How can a small helical protein hold on to a surface where hydrophobic side chains lie among charged ones, beside a strand whose backbone offers hydrogen bonds? That is the problem posed by this site on an ArpU family phage packaging/lysis transcriptional regulator from Macrococcus.

Target sequence: MKEFNDDLLLNVKMTRKNMIKCLKRYRKLDELCLFTNEMRVTSSYSEKIVTQNYGLNKLEKVVDKNIKREQLLKERENLKKDISESFNILDEEERFIIENKFLKKYTESDISLYMDLHIGKTKYYDIKNSALMKMAIFLGLEVYESL

The binder has 69 residues, with an N-terminal loop and two helices.

Starting sequence: HPSFAGMSPAERALRGEMAEEIMDVYAASRRSSSSDSSDDDDDSPERNRRMQRRLNRVAAGYRRLMAAL

All structures and outcomes here are computed, not measured, with each effect judged by comparing predicted interfaces. Every mutation is in the binder, and each mutant is compared with the working design, the best so far.

## Mutant 1

Problem: What does R30N, in helix 1, do to the ranking?

Solution: It stays about level. Arginine lies against target K123, close to a like charge, whereas asparagine rests on target D126. Any relief of repulsion brings no clear gain, so R30 stays.

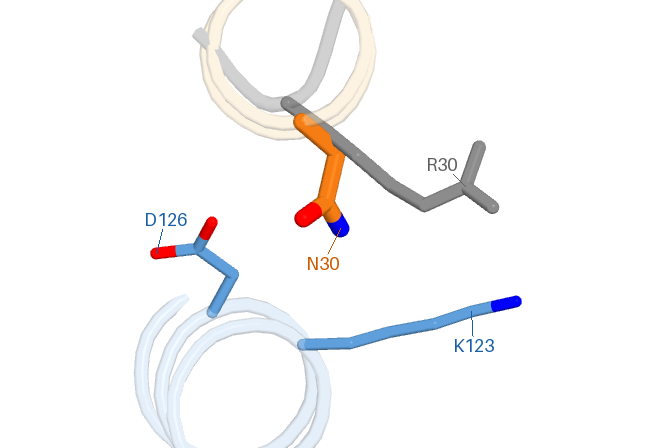
R30N near target K123 and D126, with the old side chain gray, the new one orange and target residues blue. Throughout, dashed lines are the polar contacts of just the one model drawn; the text follows the consensus of the predictions, so the two can differ.

## Mutant 2

Problem: How does L55F+R63K, in helix 2, fare?

Solution: It ranks far lower. Originally, L55 grazes target L10 and V12, while R63 contacts target F4, L8 and Y144 and hydrogen-bonds to the N5 backbone. The mutant cannot be placed reliably, and this pair alone cannot show which mutation is responsible.

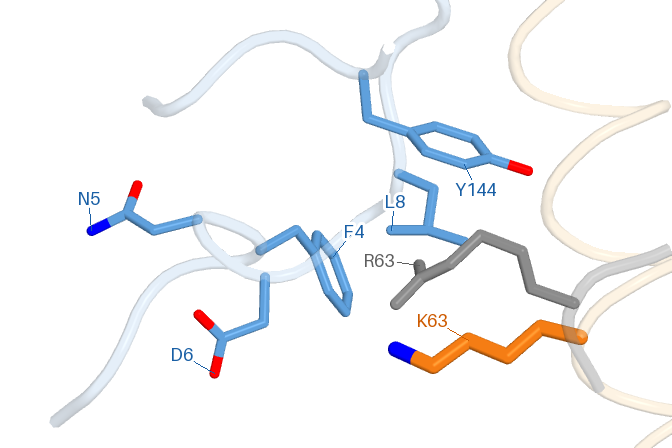
R63K with target F4, N5, D6, L8 and Y144.

## Mutant 3

Problem: What follows from F4L+R30N, in the N-terminal loop and helix 1?

Solution: Predicted binding hardly changes. Leucine keeps phenylalanine's contacts with target D82 and L139, adding E85, F138 and a backbone hydrogen bond to D82. Binder N30 has no steady partner. The extra contacts bring no evident advantage.

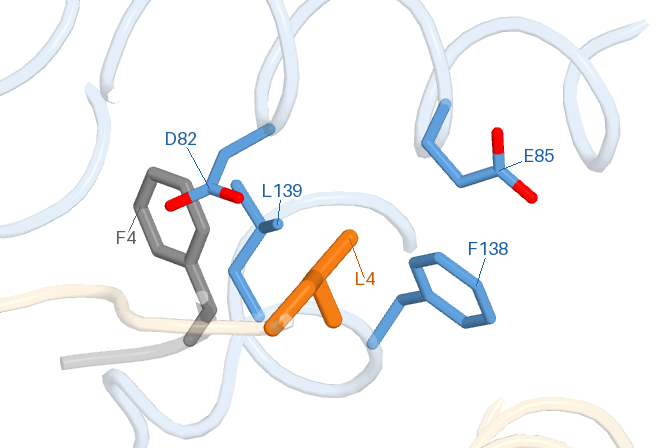
F4L with target D82, E85, F138 and L139, the old binder overlaid on the new pose.

## Mutant 4

Problem: Where does R12Y+D36E, in helix 1 and the connecting loop, rank?

Solution: Below the working design. R12 lightly touches target E85 and F138; tyrosine settles against F138, and position 36 remains unengaged. Losing a positive charge near E85 may matter, though neither mutation is tested alone.

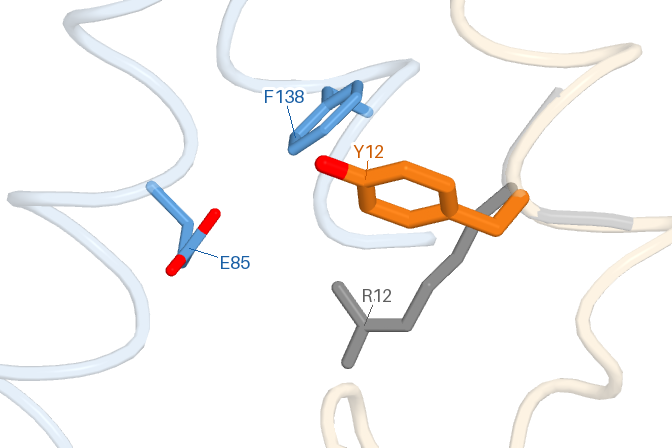
R12Y beside target E85 and F138.

## Mutant 5

Problem: Does D42Q, in helix 2, alter predicted binding?

Solution: Not appreciably. Neither side chain makes lasting contact with the target, which probably explains why removing this charge matters little.

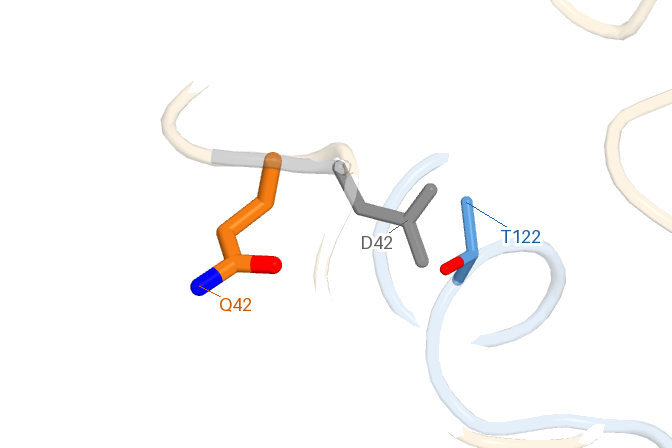
D42Q with target T122.

## Mutant 6

Problem: What is the effect of H1N+A19Y, at the N-terminus and in helix 1?

Solution: The pair is predicted to impair binding severely, and no reliable pose emerges. Beforehand, H1 has no steady partner, while A19 sits against target K134. Tyrosine plausibly overfills the space alanine occupies, although its effect is not isolated.

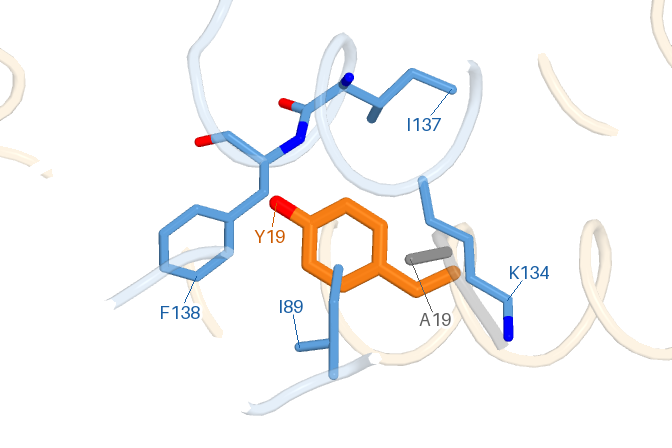
A19Y among target I89, K134, I137 and F138.

## Mutant 7

Problem: How does R15K+Q52E, one mutation in each helix, compare?

Solution: It ranks lower. Lysine keeps R15's salt bridge to target E142, but loses the F138 contact and the hydrogen bond to the I137 backbone, merely touching I137. Glutamate trades Q52's bond to the target L10 backbone for contact with V12. Either lost bond could outweigh binder I22's new contact with target M133.

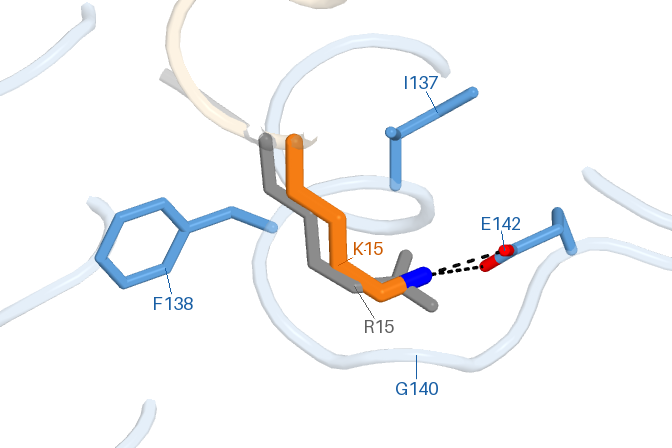
R15K with target I137, F138, G140 and E142.

## Mutant 8

Problem: What happens with G16Y+R63M, in helices 1 and 2?

Solution: The ranking falls. Where glycine only brushes target F138, tyrosine lies against I89 and F138. Methionine retains R63's contacts with target L8 and Y144 but loses target F4 and the N5 backbone bond. The added packing may not repay that loss.

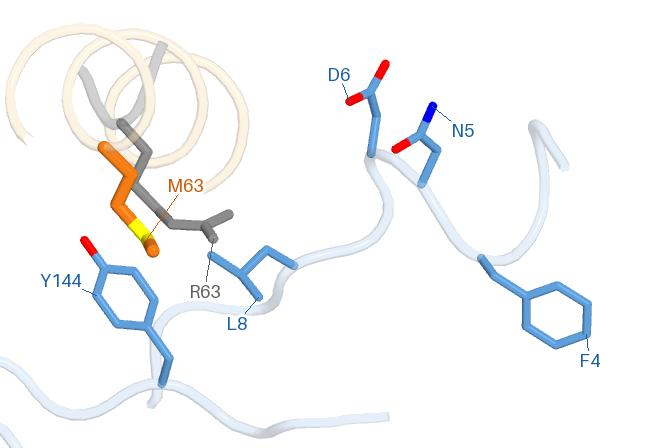
R63M with target F4, N5, D6, L8 and Y144.

## Mutant 9

Problem: How does M7F, in the N-terminal loop, fare?

Solution: It ranks higher and becomes the working design. Methionine contacts target L139; phenylalanine reaches both L139 and G140. Its broad, rigid ring probably covers this nonpolar patch more fully.

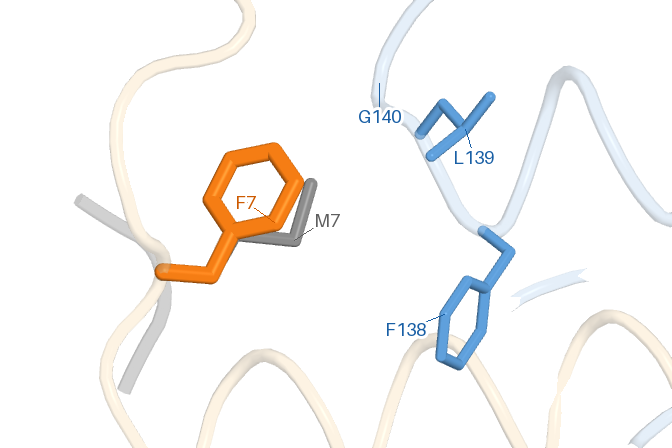
M7F beside target F138, L139 and G140.

## Mutant 10

Problem: What does R63K, in helix 2, do alone?

Solution: It is predicted to impair binding greatly. Here R63 contacts target L8 and Y144 and hydrogen-bonds to the L8 backbone; lysine keeps only Y144. Charge is preserved, so arginine's reach and flat hydrogen-bonding tip seem to matter, consistent with mutants 2 and 8.

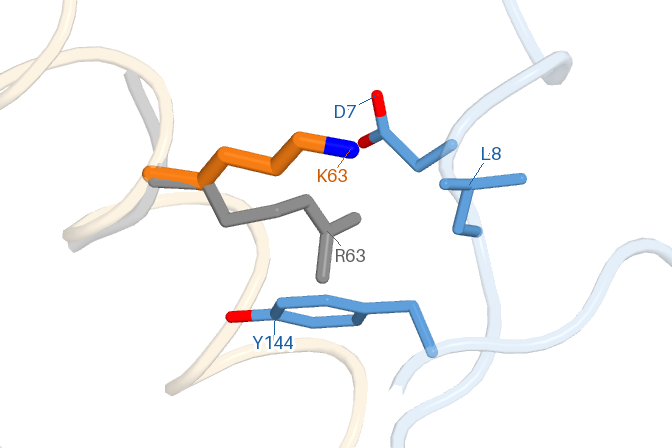
R63K with target D7, L8 and Y144.

## Mutant 11

Problem: Where does H1S+S3L, in the N-terminal loop, rank?

Solution: Higher, and both mutations are carried forward. Neither old residue has a steady partner. Now S1 grazes target N78, while L3 lies against target D82 and L141 and makes a backbone hydrogen bond to D82. Binder P2 and F4 gain target K81, and F4 also gains E85, although binder R12 loses its salt bridge to E85. Leucine may help seat the loop, but the credit belongs to the pair.

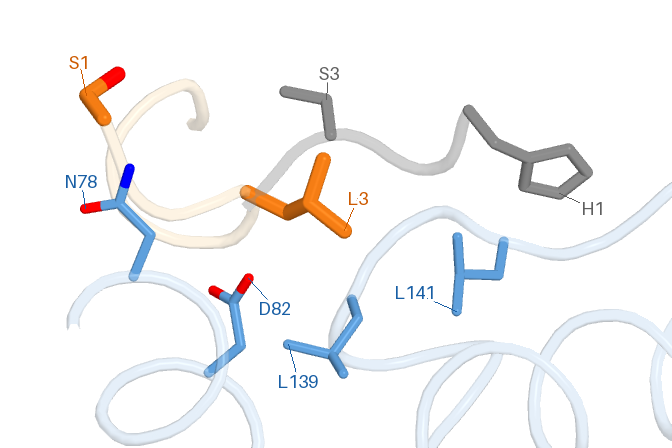
H1S+S3L with target N78, D82, L139 and L141, the old binder overlaid on the new pose.

## Mutant 12

Problem: Does Q52Y, in helix 2, change the ranking?

Solution: Yes, it ranks lower. Tyrosine keeps the contact with target V12 but loses glutamine's hydrogen bond to the L10 backbone. The binder's N-terminal loop also sheds contacts with target K81 and D82. As in mutant 7, an amide seems better suited to this strand.

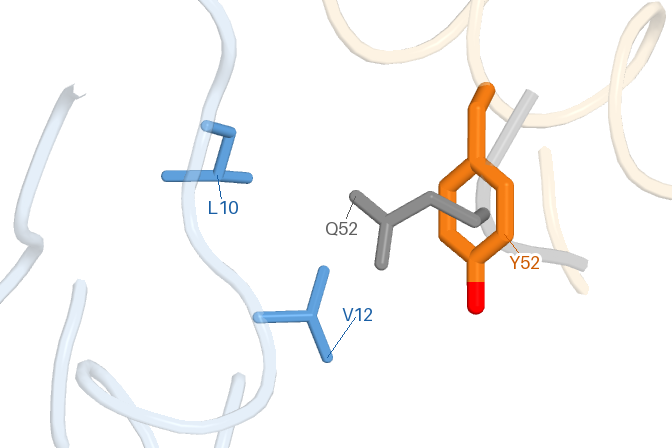
Q52Y beside target L10 and V12.

## Mutant 13

Problem: What follows from L3F+R15Q, in the N-terminal loop and helix 1?

Solution: The ranking drops steeply, with no dependable pose. Glutamine cannot reproduce R15's salt bridge to target E142 and may not reach the I137 backbone. Phenylalanine might also crowd leucine's place by target D82 and L141. Either could be responsible.

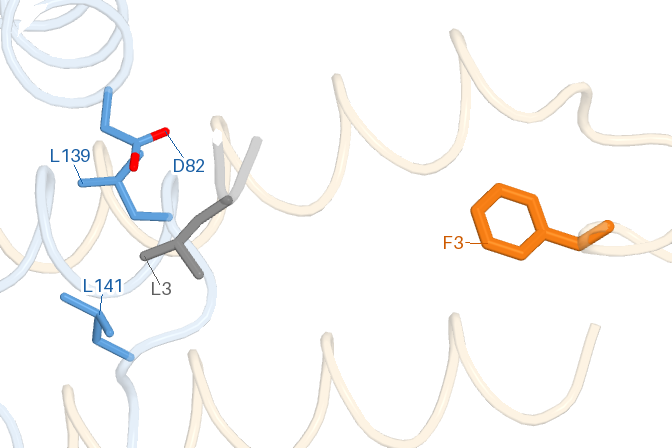
L3F with target D82, L139 and L141, the mutant overlaid on the earlier pose.

## Mutant 14

Problem: How does R47P+L55Y, in helix 2, compare?

Solution: It is predicted to impair binding. Proline loses R47's salt bridge to target D126 and only grazes V12, which binder position 55 contacts before and after. The pose shifts: helix 1 gains contacts with target K134, I137 and F138, while binder P2 and L3 lose target K81 and D82. Proline may disturb the helix, but tyrosine's bulk could also contribute.

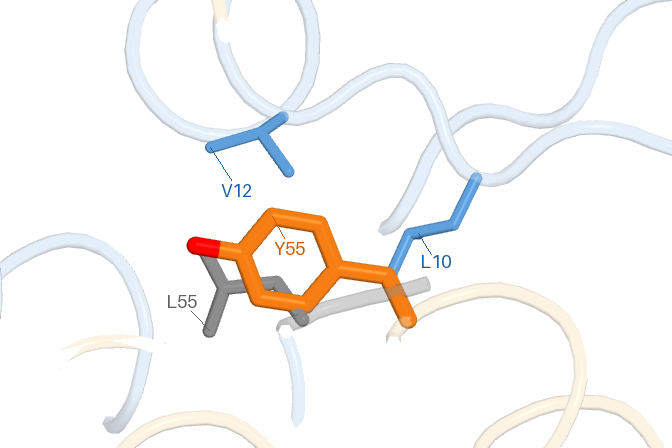
L55Y beside target L10 and V12.

## Mutant 15

Problem: What happens with G6R+Y26L, in the N-terminal loop and helix 1?

Solution: The mutant ranks higher and becomes the working design. Unlike glycine, R6 brushes target L139 and G140. Leucine gives up Y26's contacts with target D126, N129 and S130, only skimming V12. These local changes do not explain the gain.

Elsewhere, binder R12 and R15 gain target F138 and binder A19 gains I137, while binder R30, R47 and Q52 lose target K123, D126 and V12, respectively. Helix 1 may settle more favorably, though neither mutation is isolated.

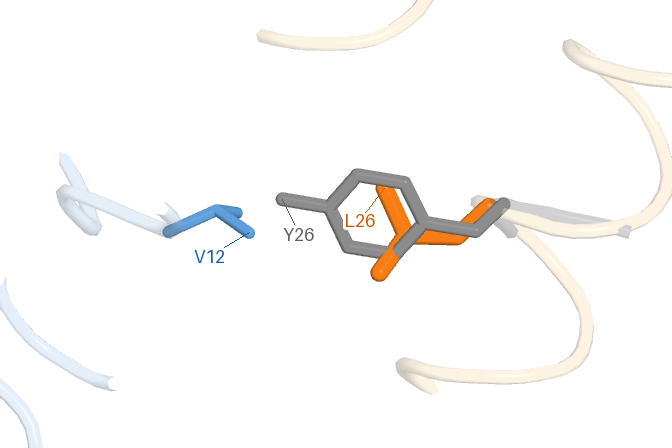
Y26L with target V12, the old binder overlaid on the new pose.

## Mutant 16

Problem: What is the effect of R30N+S34R, in helix 1?

Solution: The ranking barely moves, and neither is kept. R30's salt bridge to target D126 disappears, but position 34, previously unengaged, bridges to D126 and contacts target T122. One arginine may stand in for the other.

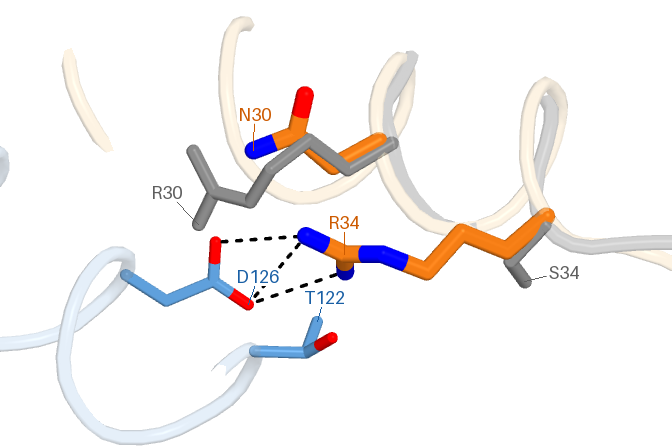
R30N+S34R with target T122 and D126.

## Mutant 17

Problem: Where does F4L+E20H, in the N-terminal loop and helix 1, rank?

Solution: About level, so neither is adopted. Leucine keeps target D82 and E85, exchanging K81 for F138 and L139. Histidine trades E20's salt bridge to target K134 for contact with I89. Binder L3, R6 and R63 gain contacts while P2 loses target K81, so gains and losses may cancel.

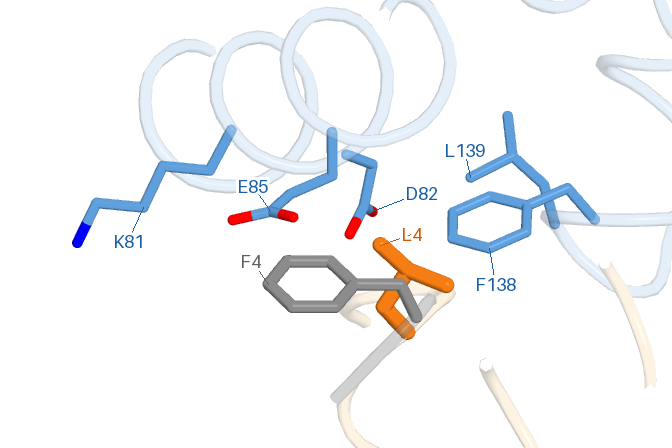
F4L with target K81, D82, E85, F138 and L139.

## What this target wants

The best design is mutant 15, which carries H1S+S3L+G6R+M7F+Y26L and ranks far higher than the start, with a confidently predicted interface.

Final sequence: SPLFARFSPAERALRGEMAEEIMDVLAASRRSSSSDSSDDDDDSPERNRRMQRRLNRVAAGYRRLMAAL

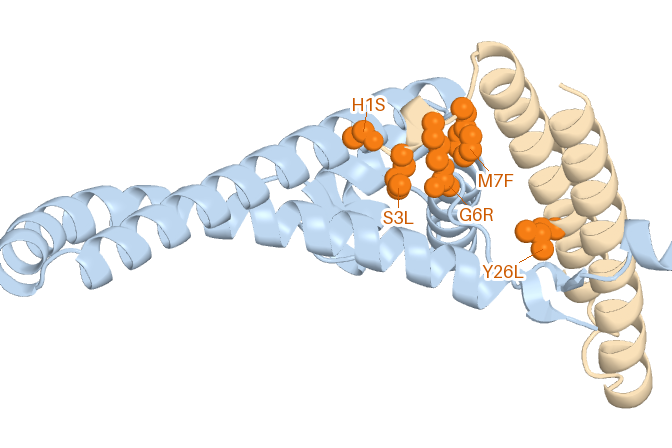
The final complex, with the target pale blue, the binder pale orange and side chains that differ from the start as orange spheres.

The predictions favor a hydrophobic N-terminal loop: leucine at 3 against target D82 and L141, phenylalanine or leucine at 4, and phenylalanine at 7 over target L139 and G140.

In helix 1, they favor arginine at 15, linking target E142 and the I137 backbone, and probably at 12, against target F138. Nonpolar M18, A19, I22 and M23 cover the target helix around M133, K134 and I137. Leucine at 26 is favored together with arginine at 6, while position 30 tolerates asparagine.

In helix 2, they favor hydrogen-bonding side chains: the amides of Q52 and N56 for the target L10 backbone, and arginine at 63 beside target L8 and Y144.

The clearest things to avoid are lysine at 63 and tyrosine at 52. Paired mutations also argue, less firmly, against replacing R15, placing aromatic rings at 3, 19 or 55, and introducing proline at 47.